Student: Here is the target, a TfoX N-terminal domain-containing protein from Candidatus Levybacteria, possibly just one domain: MELKDLLVEQIETLGQIRFSNSFGWICVYTGKNLFAGYKVVDNNILLLWLILSPDEFKNSLDEGFIKFDFGKTWAEIEITGEDDIQRIIPFLKNAFDYSKEREQIKKLK

And the starting 73-residue minibinder: SIEDLKDEIEETELLIHMNTHLLKREIRKYGRGEATLEEVLRTIRNIEELERKRERLEARVEELEEEEAEEQQ

This is the structural model for those sequences.
């Protein structure tokens, strides 16, 4: 099973999500809210970006993520093996939950 | 709405940034013979298309903001 398949499997277990192919990237949404994006580069290497809650963003830097210089809590990681997939699962869940939280805040305004 | 369009602009700017990071990686690899020119050019074209999309969205926002200003007179 390729790393891409493993990543997609984990993303699909989070809940109701939408994938969109946008300009060379697969973008992942809860409704209208983008919370992750990935791309297969080289043979079986994945670039992954996540929008994390502020606290979990700080935790991610200890787990091999680096700051993605666009937003305040955007983190990126290069996935090269199954160990990386297992390590990022909590961060995928946080990104999904945070995206739903942001959606609720938008609706209240 | 104007807010929806501004959200699209931000998403478009994100995609430009993501592809710019990818392009830097591809150019470095191309110099080492580890990526093809076609990969590099494809990423450049994606950035160009995104930039045109951003310009179209920005023009639409400006148009709607001008219409709102005129309606308040």
């Amino acid at each position: 099973m390729e790393l891409k398949d493993l990543l997609v499997e984990q993303i699909e277990t989070l809940g109701q999500i939408r994938f969109s192919n946008s300009f060379g990237w697969i973008c992942v949404y809860t409704g209208k809210n983008l919370f992750a994006g990935y791309k297969v580069v080289d043979n079986n290497i994945l670039l992954l970006w996540l929008i994390l809650s502020p606290d979990e963003f700080k935790n991610s830097l200890d787990e091999g993520f680096i700051k993605f210089d666009f937003g305040k809590t955007w983190a990126e990681i290069e996935i090269t093996g199954e160990d990386d997939i297992q390590r990022i699962i909590p961060f995928l869940k946080n990104a999904f939950d945070y995206s739903k939280e942001r959606e609720q805040i938008k609706k209240l305004k | 709405s104007i807010e929806d369009l501004k959200d699209e602009i931000e998403e478009t700017e994100l995609l430009i940034h993501m592809n710019t990071h990818l392009l830097k990686r591809e150019i470095r690899k191309y110099g080492r013979g580890e990526a093809t020119l076609e990969e590099v050019l494809r990423t450049i074209r994606n950035i160009e298309e995104l930039e045109r999309k951003r310009e179209r969205l920005e023009a639409r926002v400006e148009e709607l903001e001008e219409e709102e200003a005129e309606e308040q007179q």

Where do they meet?

Tutor: The binder's first helix lies across target strands and loops rich in aromatics, including Trp25, Trp49, Phe68 and Phe70, with Asp42 and Glu78 toward one end. Its second helix touches target Phe23. All structures and binding effects here are predictions from modelled interfaces, not measurements.

Student: Does the variant with methionine in place of binder Glu10 and tyrosine in place of Asn46 lose affinity?

Tutor: No, it gains predicted affinity. Met10, like the glutamate, only grazes target Phe70. Tyr46 keeps the contact with target Phe23 and adds Gly24. Its ring may cover that loop better, but neither mutation is tested alone. Both enter the running best.

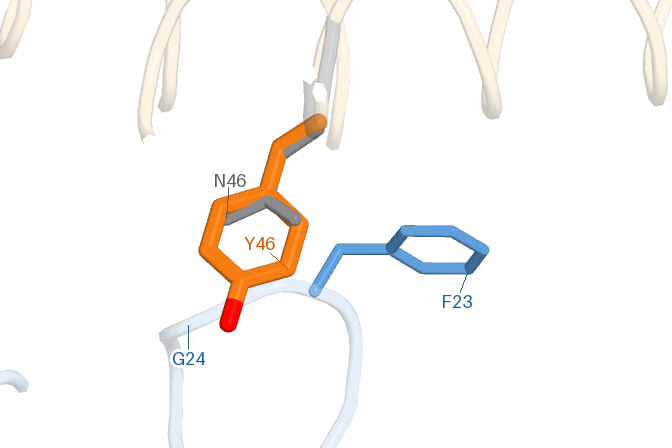
Tyrosine (orange) in place of binder Asn46 (gray), with target Phe23 and Gly24 (blue). Throughout, dashed lines are the polar contacts of just the one model drawn; the description keeps to bonds found in a majority of the models.

Student: With alanine in place of Glu13, does binding go down?

Tutor: Yes, predicted binding falls. Both side chains rest against target Phe70, so the contacts don't explain the loss. Glu13 stays.

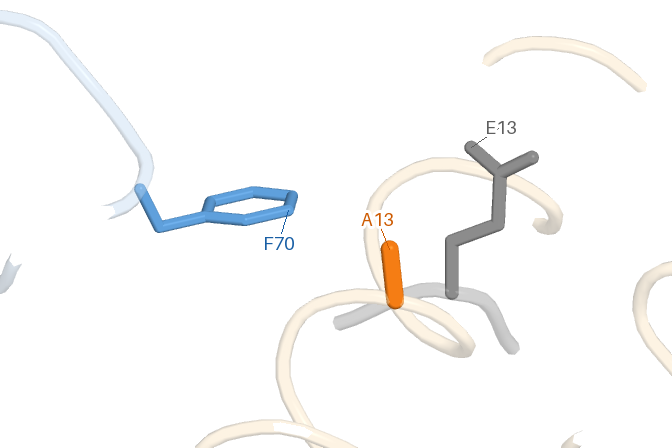
Alanine in place of Glu13, with target Phe70.

Student: Are tyrosine in place of Leu15 and phenylalanine in place of Leu50 expected to enhance or reduce affinity?

Tutor: They are expected to reduce it sharply, and are rejected. The leucines touch target Ser22 and Phe23 respectively, whereas the variant has no reliable placement. Either ring, or both, may crowd that region.

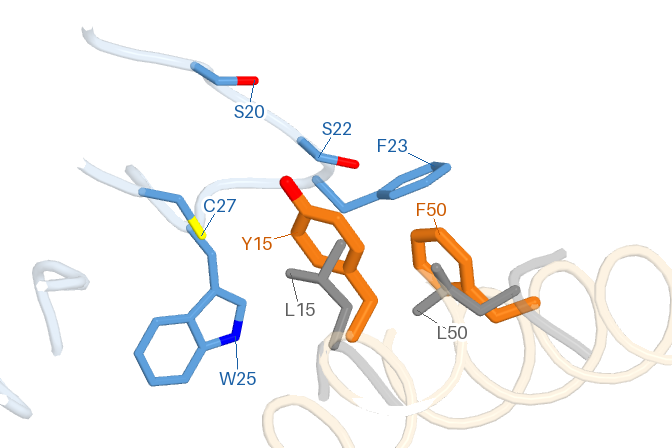
Tyrosine in place of Leu15 and phenylalanine in place of Leu50, near target Ser22, Phe23 and Trp25.

Student: What's phenylalanine in place of His17 likely to do to binding?

Tutor: Likely nothing. It still lies against target Phe68, Asp69 and Phe70, though the hydrogen bond to Asp69's backbone goes, as does binder Glu11's packing on target Tyr29. Ring packing may matter more than that bond. His17 stays.

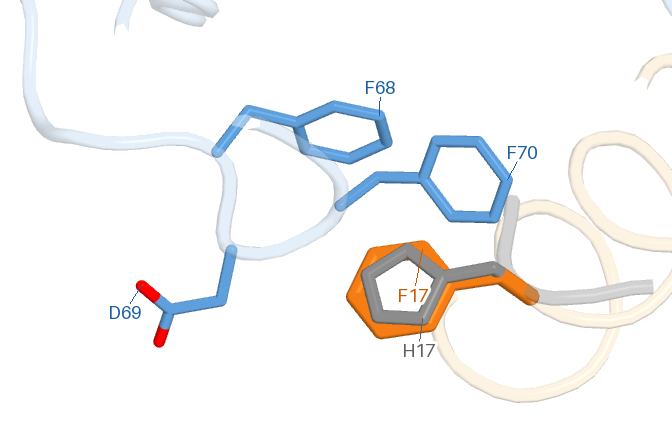
Phenylalanine in place of His17, with target Phe68, Asp69 and Phe70.

Student: Should I expect lysine in place of His17 and tryptophan in place of Glu49 to leave binding intact?

Tutor: Expect a large change for the worse. Histidine sits on the target's Phe68 loop and glutamate on Phe23, but this variant cannot be placed with confidence. Losing the ring or adding bulk could be responsible. Neither mutation is kept.

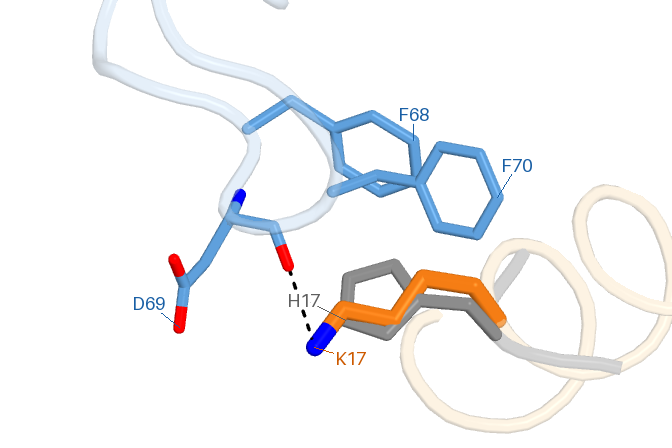
Lysine in place of His17, near target Phe68, Asp69 and Phe70.

Student: Would you keep the variant with methionine in place of Glu13 and glutamate in place of Arg25?

Tutor: Drop it; predicted binding suffers badly, with no dependable pose. Glu13 touches target Phe70, and Arg25 forms a salt bridge with target Asp42. Glutamate would plausibly be repelled there, although the methionine may share the blame.

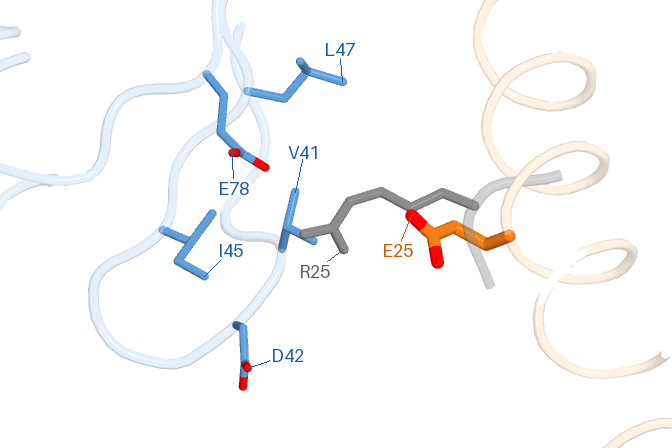
Glutamate in place of Arg25, near target Asp42 and Glu78.

Student: Does aspartate in place of Glu13 lose affinity?

Tutor: No, predicted affinity is preserved, as is the contact with target Phe70. Since alanine does worse, an acidic side chain may matter more here than length. The running best is unchanged.

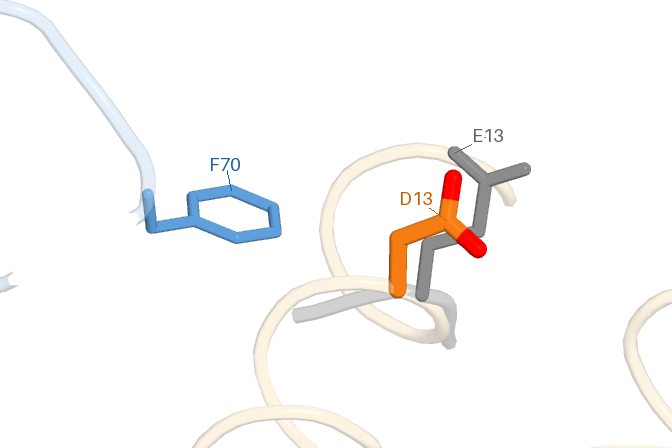
Aspartate in place of Glu13, with target Phe70.

Student: After putting alanine in place of Leu50, does binding go down?

Tutor: No, it goes up in the model. Alanine still touches target Phe23, while binder Leu15 gains contacts with target Phe23, Trp25 and Cys27. The smaller side chain probably lets the first helix settle closer. Ala50 joins the running best.

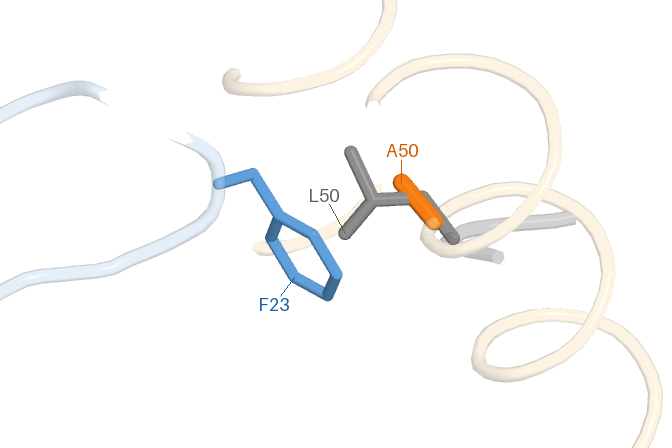
Alanine in place of Leu50, with target Phe23.

Student: Is aspartate in place of Glu11 expected to enhance or reduce affinity?

Tutor: It is expected to do neither. The shorter acid still touches target Leu34 but loses both packing and a hydrogen bond with target Tyr29, which therefore seem dispensable. Glu11 stays.

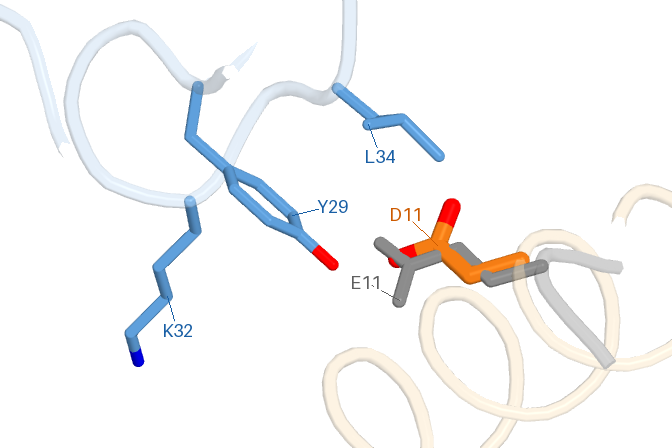
Aspartate in place of Glu11, near target Tyr29, Lys32 and Leu34.

Student: What are tyrosine in place of His17 and glutamine in place of Glu26 likely to do?

Tutor: Likely nothing to binding, and neither is adopted. Tyrosine keeps target Phe68 and Phe70 but lets go of Asp69, again suggesting that a ring suffices. Neither residue at position 26 makes lasting contact with the target.

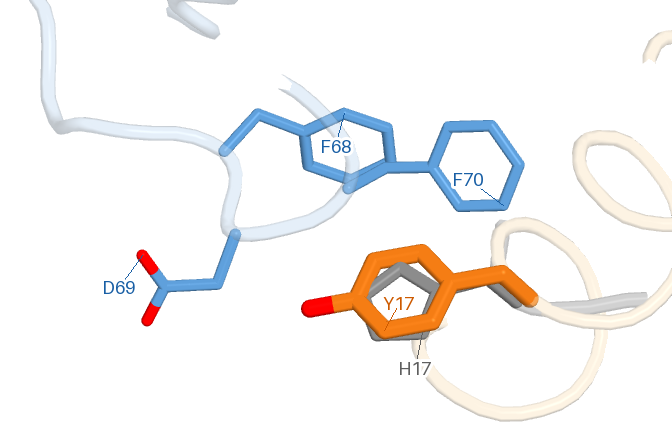
Tyrosine in place of His17, near target Phe68, Asp69 and Phe70.

Student: Will glutamate in place of Asp4, plus aspartate in place of Glu11, leave binding intact or change it?

Tutor: They should leave it intact. Either acid at position 4 pairs with target Lys32. Asp11 again releases target Tyr29, and binder Leu15 loses target Ser22, at no evident net cost. The running best stands.

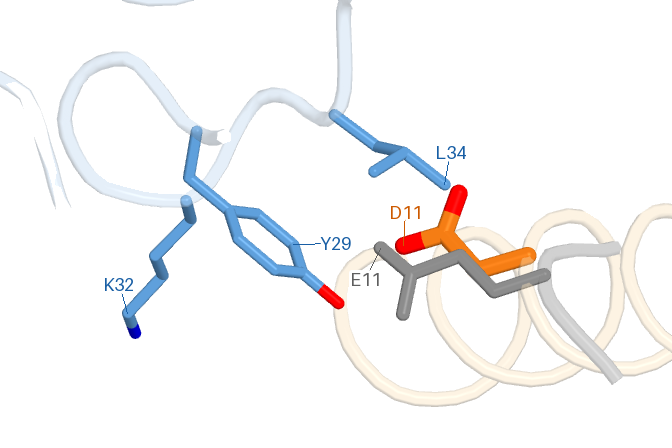
Aspartate in place of Glu11, near target Tyr29, Lys32 and Leu34.

Student: Would you keep tryptophan in place of Leu15 with glutamate in place of Lys29?

Tutor: Drop them; modelled binding is far weaker. Tryptophan holds target Ser22, Phe23 and Cys27 but loses Trp25. The salt bridges from binder positions 29 and 25 to target Asp42 vanish, and binder His17 no longer packs on target Asp69. Bulk and charge reversal are both plausible causes.

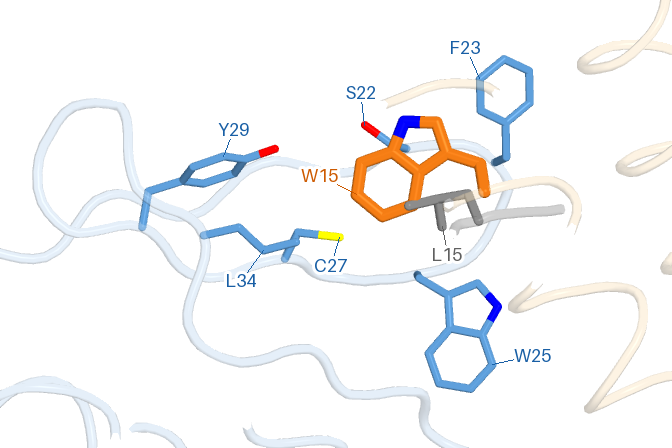
Tryptophan in place of Leu15, near target Ser22, Phe23, Trp25 and Cys27.

Student: Does the variant with alanine in place of Met18 and arginine in place of His21 lose affinity?

Tutor: No, predicted affinity rises. Ala18 keeps target Trp25 but gives up Trp49 and Phe68. Where histidine hydrogen-bonds to target Glu76, arginine forms salt bridges with Glu76 and Asp69, packs against Phe68, and hydrogen-bonds to the backbone of Lys67 and Phe68. Binder His17 shifts its backbone bond from target Asp69 to Phe68, and binder Leu14 gains target Leu34.

Arginine's reach and charge suit this acidic patch, and alanine may make room, but their contributions cannot be separated. Both enter the running best.

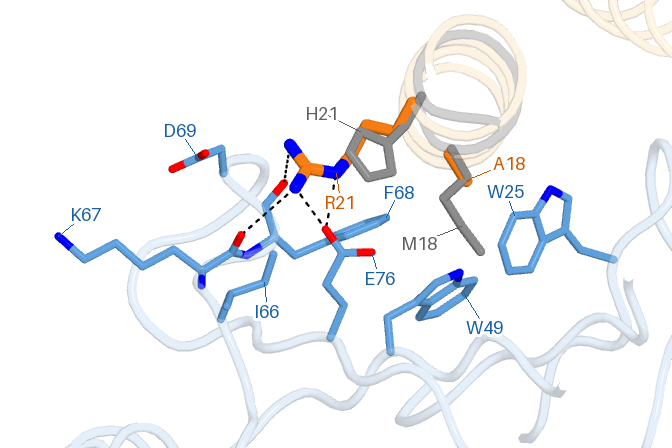
Arginine in place of His21 and alanine in place of Met18, near target Trp25, Phe68, Asp69 and Glu76.

Student: With lysine in place of Asn19 and histidine in place of Lys29, does binding go down?

Tutor: Yes, predicted binding drops steeply, and no convincing pose emerges. Asn19 hydrogen-bonds to target Trp25 and the Phe23 backbone, while Lys29 pairs with target Asp42. Disturbing either could explain it, so both stay.

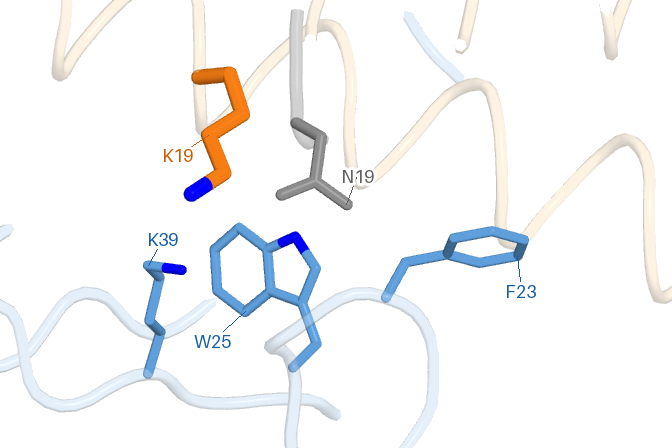
Lysine in place of Asn19, near target Phe23, Trp25 and Lys39.

Student: Are isoleucine in place of Asn19 and arginine in place of Glu49 expected to enhance or reduce affinity?

Tutor: They are expected to reduce it greatly, and are discarded. Both touch target Phe23, but isoleucine cannot make asparagine's hydrogen bonds. Binder Arg21 also loses its salt bridge to target Asp69, Leu22 leaves target Trp25, and His17's bond returns to Asp69's backbone. Asn19 may position the helix, though it is never mutated alone.

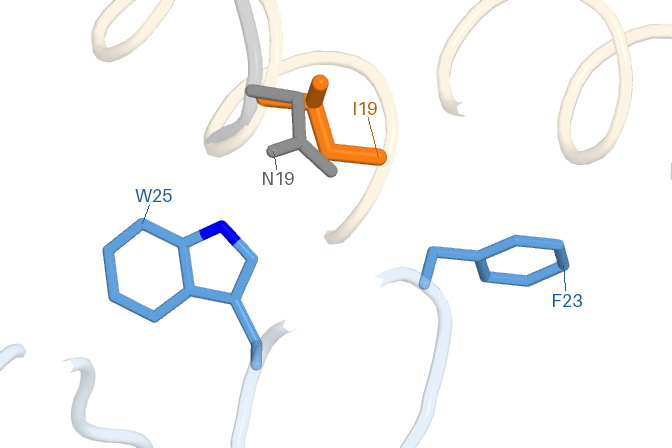
Isoleucine in place of Asn19, with target Phe23 and Trp25.

Student: What's tyrosine in place of Ala50 likely to do to binding?

Tutor: Likely diminish it severely. Tyrosine touches target Phe23 and adds packing and a backbone hydrogen bond with Ser22. Yet binder Leu15 and Asn19 lose their hold on target Phe23, and Leu22 loses target Trp25. The ring seems to wedge the first helix away. Ala50 stays.

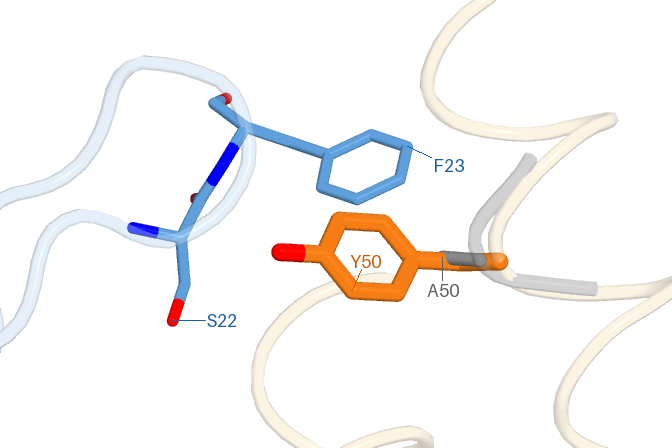
Tyrosine in place of Ala50, with target Ser22 and Phe23.

Student: Which design comes out best overall?

Tutor: The one carrying Met10, Ala18, Arg21, Tyr46 and Ala50: SIEDLKDEIMETELLIHANTRLLKREIRKYGRGEATLEEVLRTIRYIEEAERKRERLEARVEELEEEEAEEQQ

It is predicted to bind far better than the start, with a confidently modelled interface.

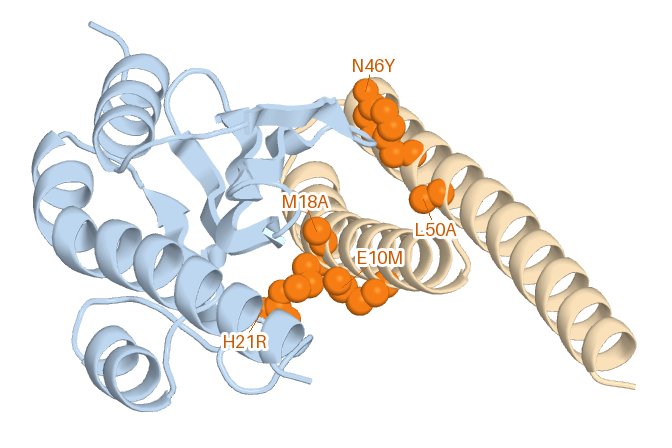
The final complex, with the target pale blue, the binder pale orange and the mutated side chains as orange spheres.

Student: So what does this target want from a binder?

Tutor: The predictions favor a first helix seated closely on the target's aromatics, with leucines at binder positions 14 and 15, a ring at 17, and asparagine at 19 bonding to target Phe23 and Trp25. They favor arginine at 21, alongside alanine at 18, and positive charges at 25 and 29 facing the target's acids. Either acid serves at 4, 11 and 13. Around target Phe23, they favor a small residue at binder position 50 and tyrosine at 46, the latter gained together with Met10.

They disfavor bulk at 50 and alanine at 13. On the weaker evidence of paired mutations, they also disfavor large rings at 15, acids at 25 or 29, and replacing Asn19.